# Fitting a nanobody to the strand edge of an HMA domain

An exposed β-strand poses a double chemical problem. Its backbone offers hydrogen bonds to any partner that lines up correctly, while the side chains around it mix greasy and charged surfaces that each need a suitable neighbour. Here the strand belongs to an HMA domain-containing protein from Moraxella, and the binder is a nanobody.

Target sequence: MSVKTLVFGIDGMTCNACVNGVTKAIMAVDGVVSCEVSLDDALATVGFDDELTNELALKQAVADAGYEVD

Starting nanobody: QVQLQESGGGLVMTGGSLRLSCAVSGRTSTVAVVAWFRQAPGKEREFVSGMNLLNGRTYSADSVKDRFTISRDKTKNTVYLQMNSLKPEDTAVYYCAADNWVYDDEIDRPEDYNYWGQGTQVTVSS

Predicted structure:
């Protein structure tokens, strides 16, 4: 298992409920091992197994949850 | 989109010092890693020193680890390479590289970086 840690921006988070929704969406992707979402910084920091998932899939999960990825 | 601009290169005598700067602009909050590479004429680009910005750990090639120090000024979005005790074999174009991801703290591979500066020449004379 090889862990890649990716940082990307997220627009449209306005409260802690948004943060929880984004976190849940990312953690639901198979292969994600850690996820930290910052409301103040508008960022997600995601650790994942790059044999199971990838940057595009993670960003798509955020978009599918209704938030714009930077 | 991240942009990098190196500065601080020049001509220096053997035993001298230089400090290189890598100014990071654009989406700077997404940058996870910054590293310095160098390339002498006719040689492959080689890793010099780098920093994982997520955990603050620094890494340096064995050939420079006792002479070069990487540091960061977060408020200026700038990463520095302090080069002491310079030798003629340190002569090269020095490049700053960055990306928004890091793989198992493996930061010494140039193919893992998508953002590069234009380079700054360092020349160490006898």
């Amino acid at each position: 298992m090889s862990v890649k840690t990716l940082v990307f921006g997220i627009d449209g988070m306005t409260c802690n409920a948004c943060v929880n929704g984004v976190t849940k969406a990312i953690m639901a992707v198979d292969g994600v091992v850690s996820c930290e979402v910052s409301l103040d910084d508008a960022l997600a920091t995601v650790g994942f197994d790059d044999e199971l998932t990838n940057e595009l899939a993670l960003k798509q999960a955020v978009a599918d949850a209704g938030y714009e990825v930077d | 989109q991240v942009q990098l601009q190196e500065s601080g290169g020049g001509l220096v005598m053997t035993g001298g010092s230089l400090r290189l700067s890598c100014a990071v602009s654009g989406r700077t909050s997404t940058v996870a890693v910054v590293a310095w590479f160098r390339q002498a004429p006719g040689k492959e680009r080689e890793f010099v020193s780098g920093m994982n910005l997520l955990n603050g750990r620094t890494y340096s090639a064995d050939s420079v680890k006792d002479r070069f120090t990487i540091s960061r000024d977060k408020t200026k979005n700038t990463v520095y390479l302090q080069m002491n005790s310079l030798k003629p074999e340190d002569t090269a174009v020095y490049y700053c590289a960055a990306d928004n991801w890091v793989y198992d703290d493996e930061i010494d591979r140039p193919e893992d970086y998508n953002y590069w500066g234009q380079g700054t020449q360092v020349t160490v004379s006898s």

Numbering is sequential along each chain and follows no antibody scheme. At the start, the binder's CDR3 loop pairs with the backbone of target V3, T5 and V7, CDR2 rests on target T5 and V7, and CDR1 reaches target D70.

Nothing here is measured: every structure and every effect on binding is a model's prediction. Each round makes swaps in the parent sequence, the best design so far, and is judged against it.

## Round 1: T30V+Y103S

In CDR1, T30 only grazes target V7, F8, G9 and L43. In CDR3, Y103 hydrogen-bonds to target S2 and lies against S2 and K4. Is this pair of swaps enhancing, neutral or detrimental for affinity?

Prediction: Enhancing. Both swaps enter the parent sequence.

V30 settles against target V7 and F8, S103 keeps the S2 bond and K4 contact, and binder N100 gains a hydrogen bond to target E55. Replacing threonine's hydroxyl with a methyl plausibly suits the greasy patch, though neither swap is tested alone.

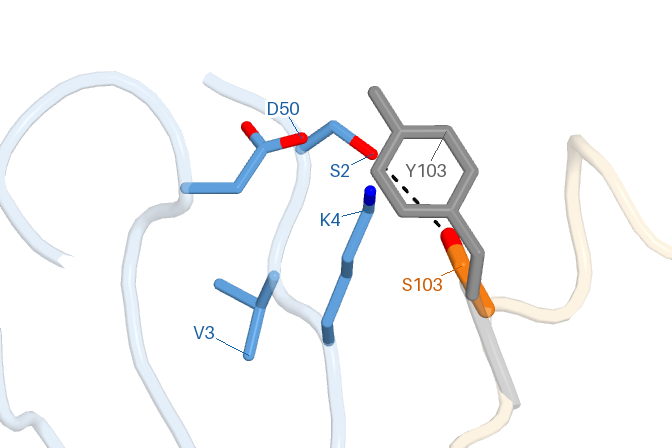
Y103S near target S2, V3, K4 and D50, with the old side chain gray, the new one orange and target residues blue. Each close-up shows one of several predicted models, with close polar atoms joined by dashes; the text counts only contacts that most of the models share.

## Round 2: R27D

R27 in CDR1 leans on target D70 and hydrogen-bonds to its backbone. What is the effect of R27D on binding?

Prediction: Negative, and strongly so. R27 stays.

The model finds no reliable placement for this variant. Repulsion between two carboxylates is a likely cause.

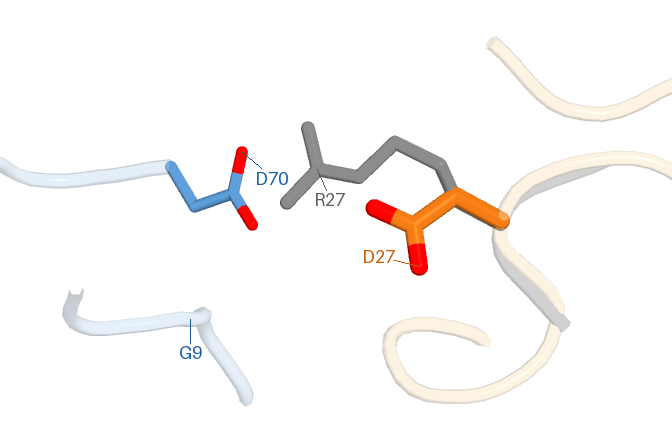
R27D overlaid on the parent's pose, with target G9 and D70.

## Round 3: R27Y

The same arginine, bonded to the backbone of target D70, now becomes an uncharged aromatic. Does R27Y leave binding intact?

Prediction: Yes, and it improves it. Y27 is carried forward.

Tyrosine both hydrogen-bonds to D70 and rests against it. A rigid ring with a polar tip may fit here better than a flexible, charged chain.

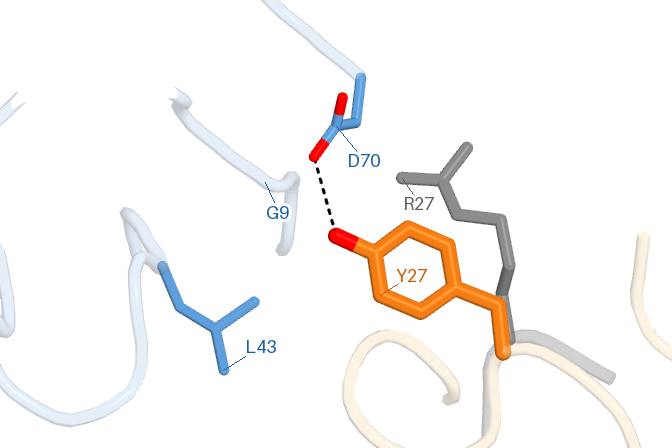
R27Y with target G9, L43 and D70.

## Round 4: V30Q

Binder V30 sits against target V7 and F8. Gain, loss or no change from V30Q?

Prediction: A large loss. V30 stays.

Glutamine keeps only the F8 contact, and binder Y27 loses its hold on target D70. The longer, polar side chain probably suits this patch poorly and shifts CDR1.

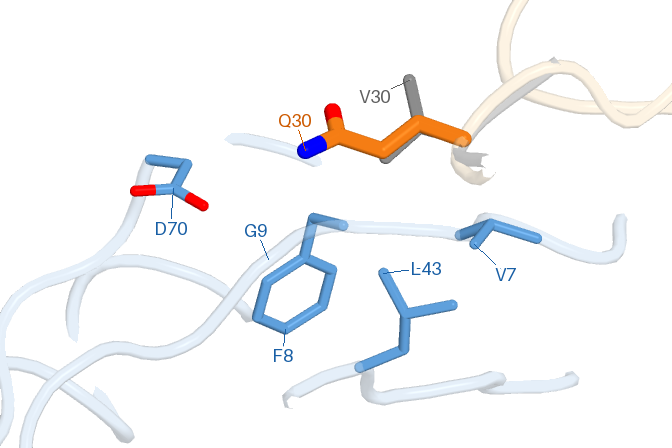
V30Q with target V7, F8, G9, L43 and D70.

## Round 5: N100S

N100 in CDR3 pairs backbone to backbone with target V7 and hydrogen-bonds to target E55. If the N100S variant were made, would it lose grip?

Prediction: Yes, its grip would loosen sharply. N100 stays.

The backbone pairing survives, but the E55 bond disappears. Serine is probably too short to reach the carboxylate.

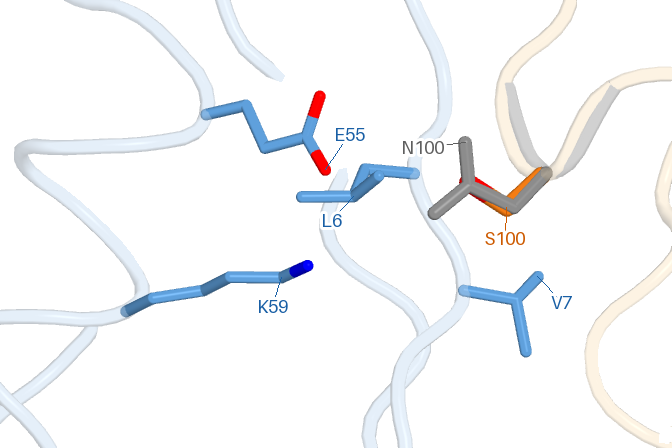
N100S with target L6, V7, E55 and K59.

## Round 6: Y27K+S103H

Binder Y27 bonds to and rests on target D70, while S103 bonds to target S2 and touches K4. Would you classify this pair as enhancing, neutral or detrimental?

Prediction: Highly detrimental. Neither swap is kept.

H103 reproduces serine's contacts, but K27 hardly reaches D70 despite its opposite charge. Binder E106 also moves away from the like-charged target D50. Losing tyrosine's contacts is a plausible cause, though the swaps cannot be separated.

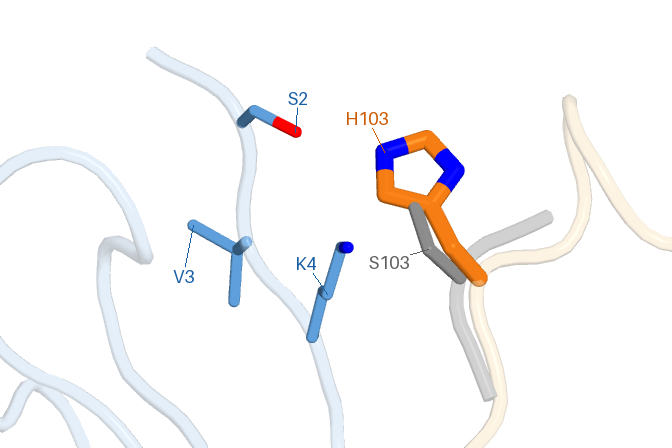
S103H with target S2, V3 and K4.

## Round 7: Y27H

Binder Y27, hydrogen-bonded to target D70, gives way to a smaller ring. What is the effect on binding?

Prediction: Negative. Y27 stays.

Histidine only brushes D70 and makes no hydrogen bond, suggesting that a ring needs tyrosine's reach here.

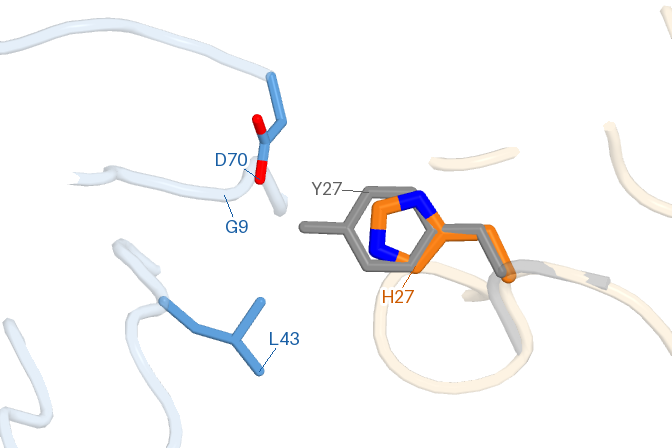
Y27H with target G9, L43 and D70.

## Round 8: Y27G+S103T

These swaps remove the binder ring that meets target D70 and add a methyl to the serine beside target S2 and K4. Do they leave binding intact?

Prediction: No, they impair it severely. Both are dropped.

No dependable complex emerges. Glycine may sacrifice the D70 contact and slacken CDR1, but threonine's share is unknown.

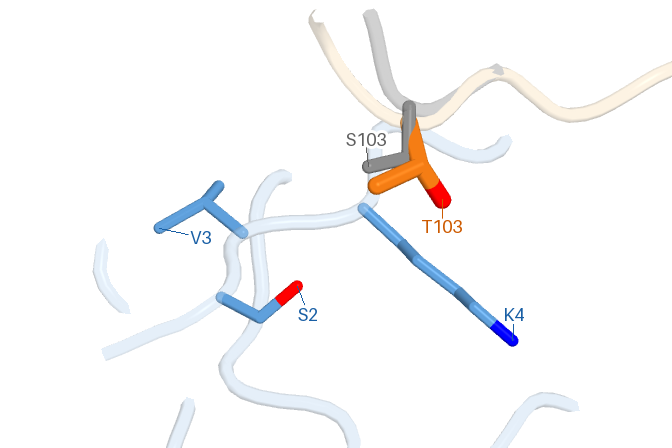
S103T with target S2, V3 and K4.

## Round 9: L54I

L54 in CDR2 covers target T5 and V7. Gain, loss or no change from its isomer, isoleucine?

Prediction: A large loss. L54 stays.

I54 keeps both contacts and adds target T45, so local contacts do not explain the result. Elsewhere, binder Y27 loses its bond to target D70, and binder E106 leaves target D50. Branching nearer the backbone may nudge the whole binder.

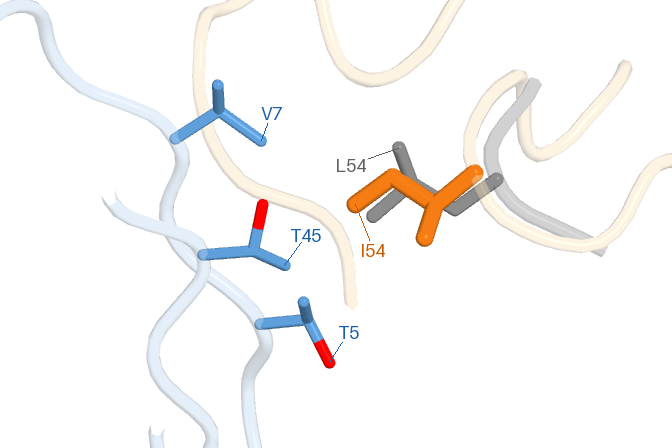
L54I with target T5, V7 and T45.

## Round 10: L54H

Histidine now replaces the binder leucine lying on target T5 and V7. Would this variant lose grip?

Prediction: Yes, its grip would loosen greatly. The parent sequence stands.

The model cannot settle on a binding arrangement. A flat, polar ring presumably matches these methyl-bearing side chains poorly.

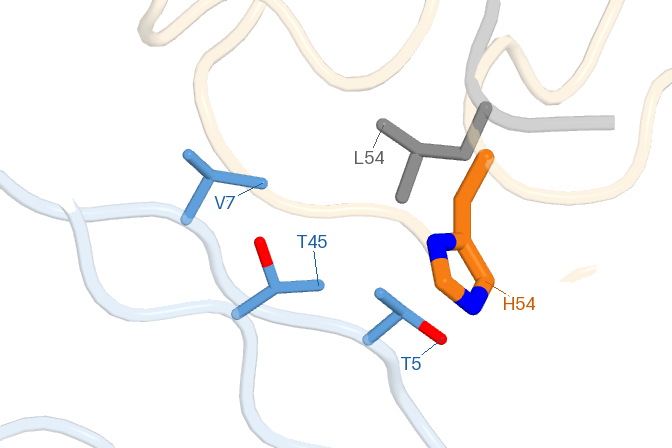
L54H with target T5, V7 and T45.

## Round 11: Y27T+S103R

Binder Y27 engages target D70, and S103 engages target S2 and K4. Is changing both enhancing, neutral or detrimental?

Prediction: Strongly detrimental. Neither swap is kept.

T27 makes no lasting contact. R103 bonds to and lies against S2, leaves K4 and forms a salt bridge with target D50, from which binder E106 withdraws. Binder S29 picks up target L43. The added contacts apparently cannot offset those lost.

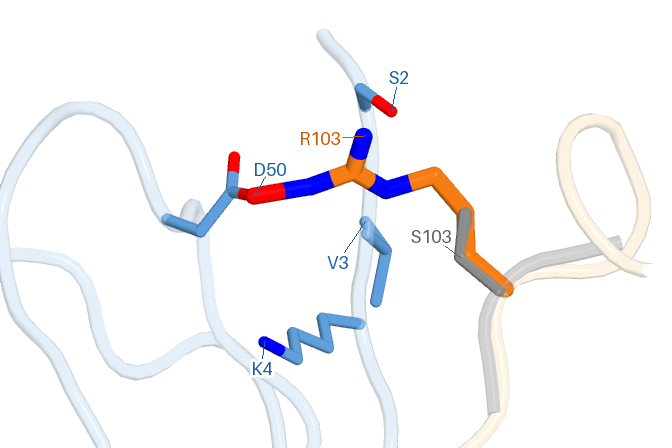
S103R with target S2, V3, K4 and D50.

## Round 12: N100L+S103L

In CDR3, N100 hydrogen-bonds to target V7 and E55, and S103 to target S2. What is the effect of two leucines?

Prediction: Negative, by a wide margin. Both are discarded.

There is no trustworthy structure to inspect. Leucine side chains cannot hydrogen-bond, which could matter at either position.

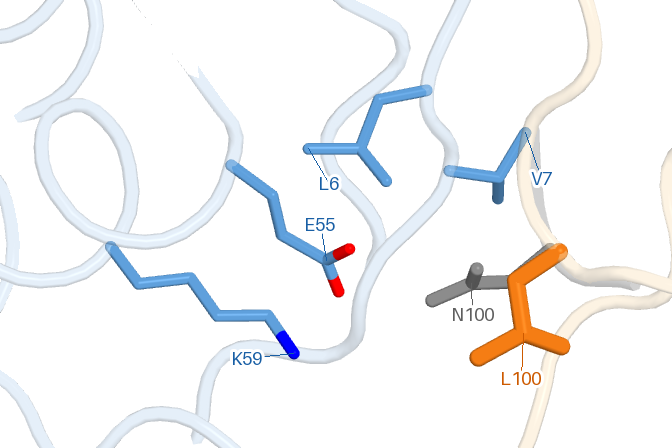
N100L overlaid on the parent's pose, with target L6, V7, E55 and K59.

## Round 13: S29L

S29 in CDR1 only skims target V7 and L43. Does S29L leave binding intact?

Prediction: No, it impairs binding badly. S29 stays.

Leucine finds no steady partner, and binder E106 shifts away from target D50. These changes explain little, but the loop may need a small residue here.

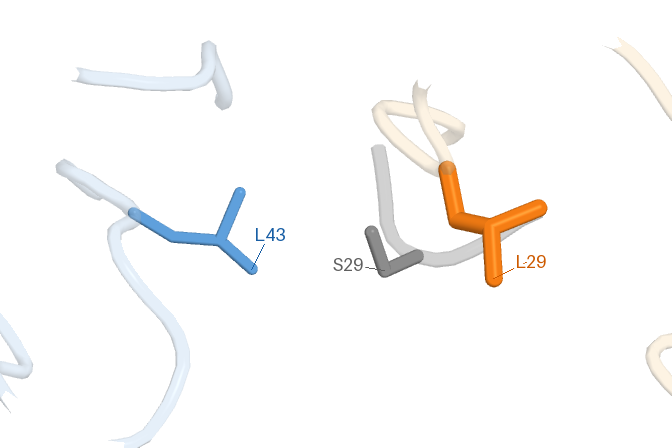
S29L with target L43.

## Round 14: W101I

W101 in CDR3 lies across target K4 and L6. Gain, loss or no change from W101I?

Prediction: A large gain. I101 joins the parent sequence.

Isoleucine keeps both contacts and adds target E55, while binder S29 comes to rest on target L43. A compact, β-branched side chain favors strand geometry and may let CDR3 seat more closely.

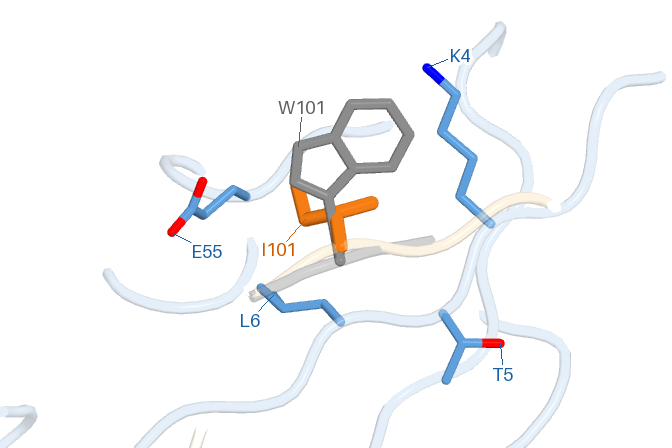
W101I with target K4, T5, L6 and E55.

## Round 15: E106R

E106 in CDR3 forms a salt bridge with target K4 but sits near the negative target D50. Would reversing its charge loosen the grip?

Prediction: No, the grip stays about the same. E106 is retained.

R106 trades those interactions for a like-charge encounter with K4, and binder S103 gains a bond to the backbone of target V3. Benefits and costs seem to cancel.

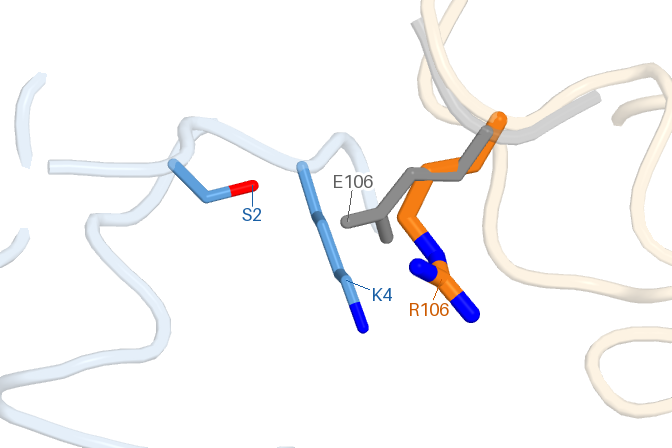
E106R with target S2 and K4.

## Round 16: N100R+V102L

Binder N100 hydrogen-bonds to target E55 and the V7 backbone, while binder V102 pairs with the backbone of target T5. Are these swaps enhancing, neutral or detrimental?

Prediction: Severely detrimental. Neither is kept.

The variant has no convincing docked position. Longer side chains may disrupt the strand pairing, but either swap could be responsible.

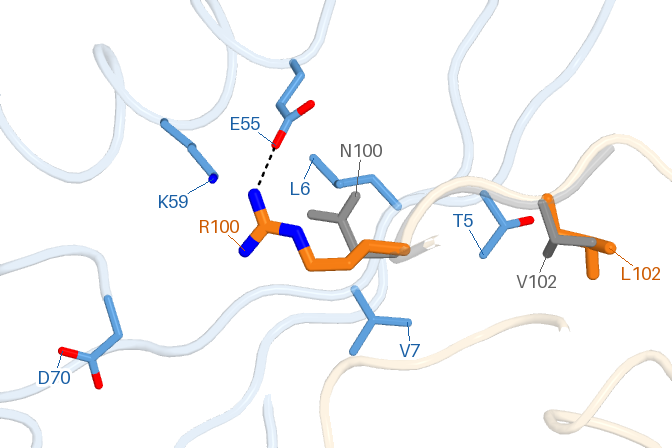
N100R+V102L with target T5, L6, V7, E55, K59 and D70.

## Round 17: V30T+I101W

Binder V30 touches target V7 and F8, and I101 touches target K4, L6 and E55. What does restoring both starting residues do to binding?

Prediction: Negative, markedly so. V30 and I101 stay.

T30 keeps valine's contacts, but W101 misses E55. Binder N100 also loses its E55 bond, and binder S103 its K4 contact. Round 14 suggests that tryptophan contributes, while threonine's part remains uncertain.

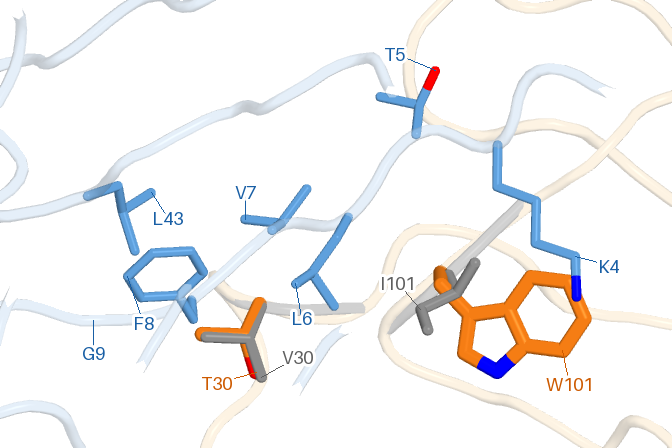
V30T+I101W with target K4, T5, L6, V7, F8, G9 and L43.

## Round 18: S29Y

Binder S29 now rests on target L43. Does S29Y leave binding intact?

Prediction: No, it impairs binding. S29 stays.

Tyrosine also touches L43, so contacts offer no explanation. As with leucine, extra bulk may be awkward for the loop.

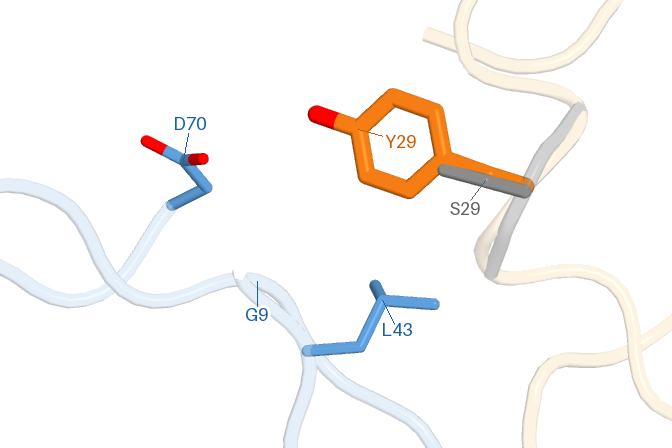
S29Y with target G9, L43 and D70.

## Round 19: V30M

Binder V30, against target V7 and F8, becomes a longer hydrophobic residue. Gain, loss or no change?

Prediction: Loss. V30 stays.

Methionine loses F8 and merely grazes V7, and binder S29 slips off target L43. Together with glutamine's result, this suggests that the patch prefers a short side chain.

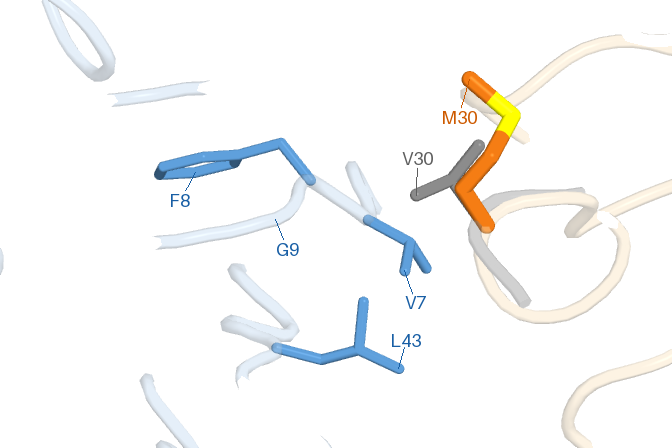
V30M with target V7, F8, G9 and L43.

## What the target wants

The best design comes from round 14, carries R27Y+T30V+W101I+Y103S, and is predicted to bind far better than the start, with a confidently modelled interface.

Final sequence: QVQLQESGGGLVMTGGSLRLSCAVSGYTSVVAVVAWFRQAPGKEREFVSGMNLLNGRTYSADSVKDRFTISRDKTKNTVYLQMNSLKPEDTAVYYCAADNIVSDDEIDRPEDYNYWGQGTQVTVSS

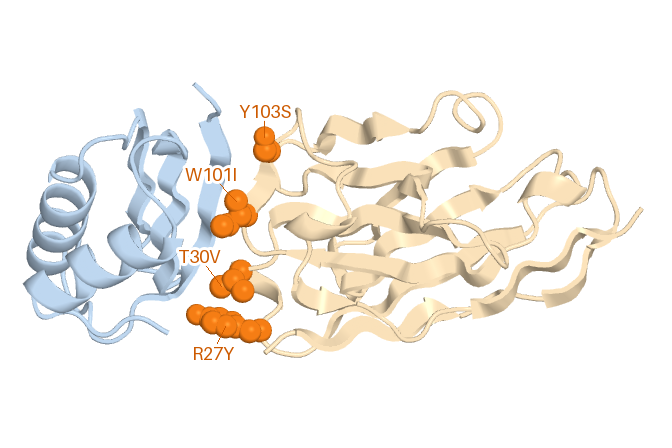
The final complex, with the target pale blue, the binder pale orange and side chains that differ from the start as orange spheres.

The predictions favor a CDR3 that pairs with the target strand, through binder N100 and V102 against target V7 and T5. Asparagine at binder position 100 also reaches target E55, and isoleucine at 101 fits target K4, L6 and E55 better than tryptophan. Binder S103 sits against target K4, though its benefit is never isolated, and position 106 tolerates either glutamate or arginine.

Around this core, they favor binder tyrosine at 27 against target D70, a small serine at 29 beside target L43, valine at 30 on target V7 and F8, and leucine at 54 on target T5 and V7. They disfavor acidic or short residues at binder position 27, bulk at 29, long side chains at 30, isoleucine or histidine at 54, and swaps at 100 that give up the bond to target E55.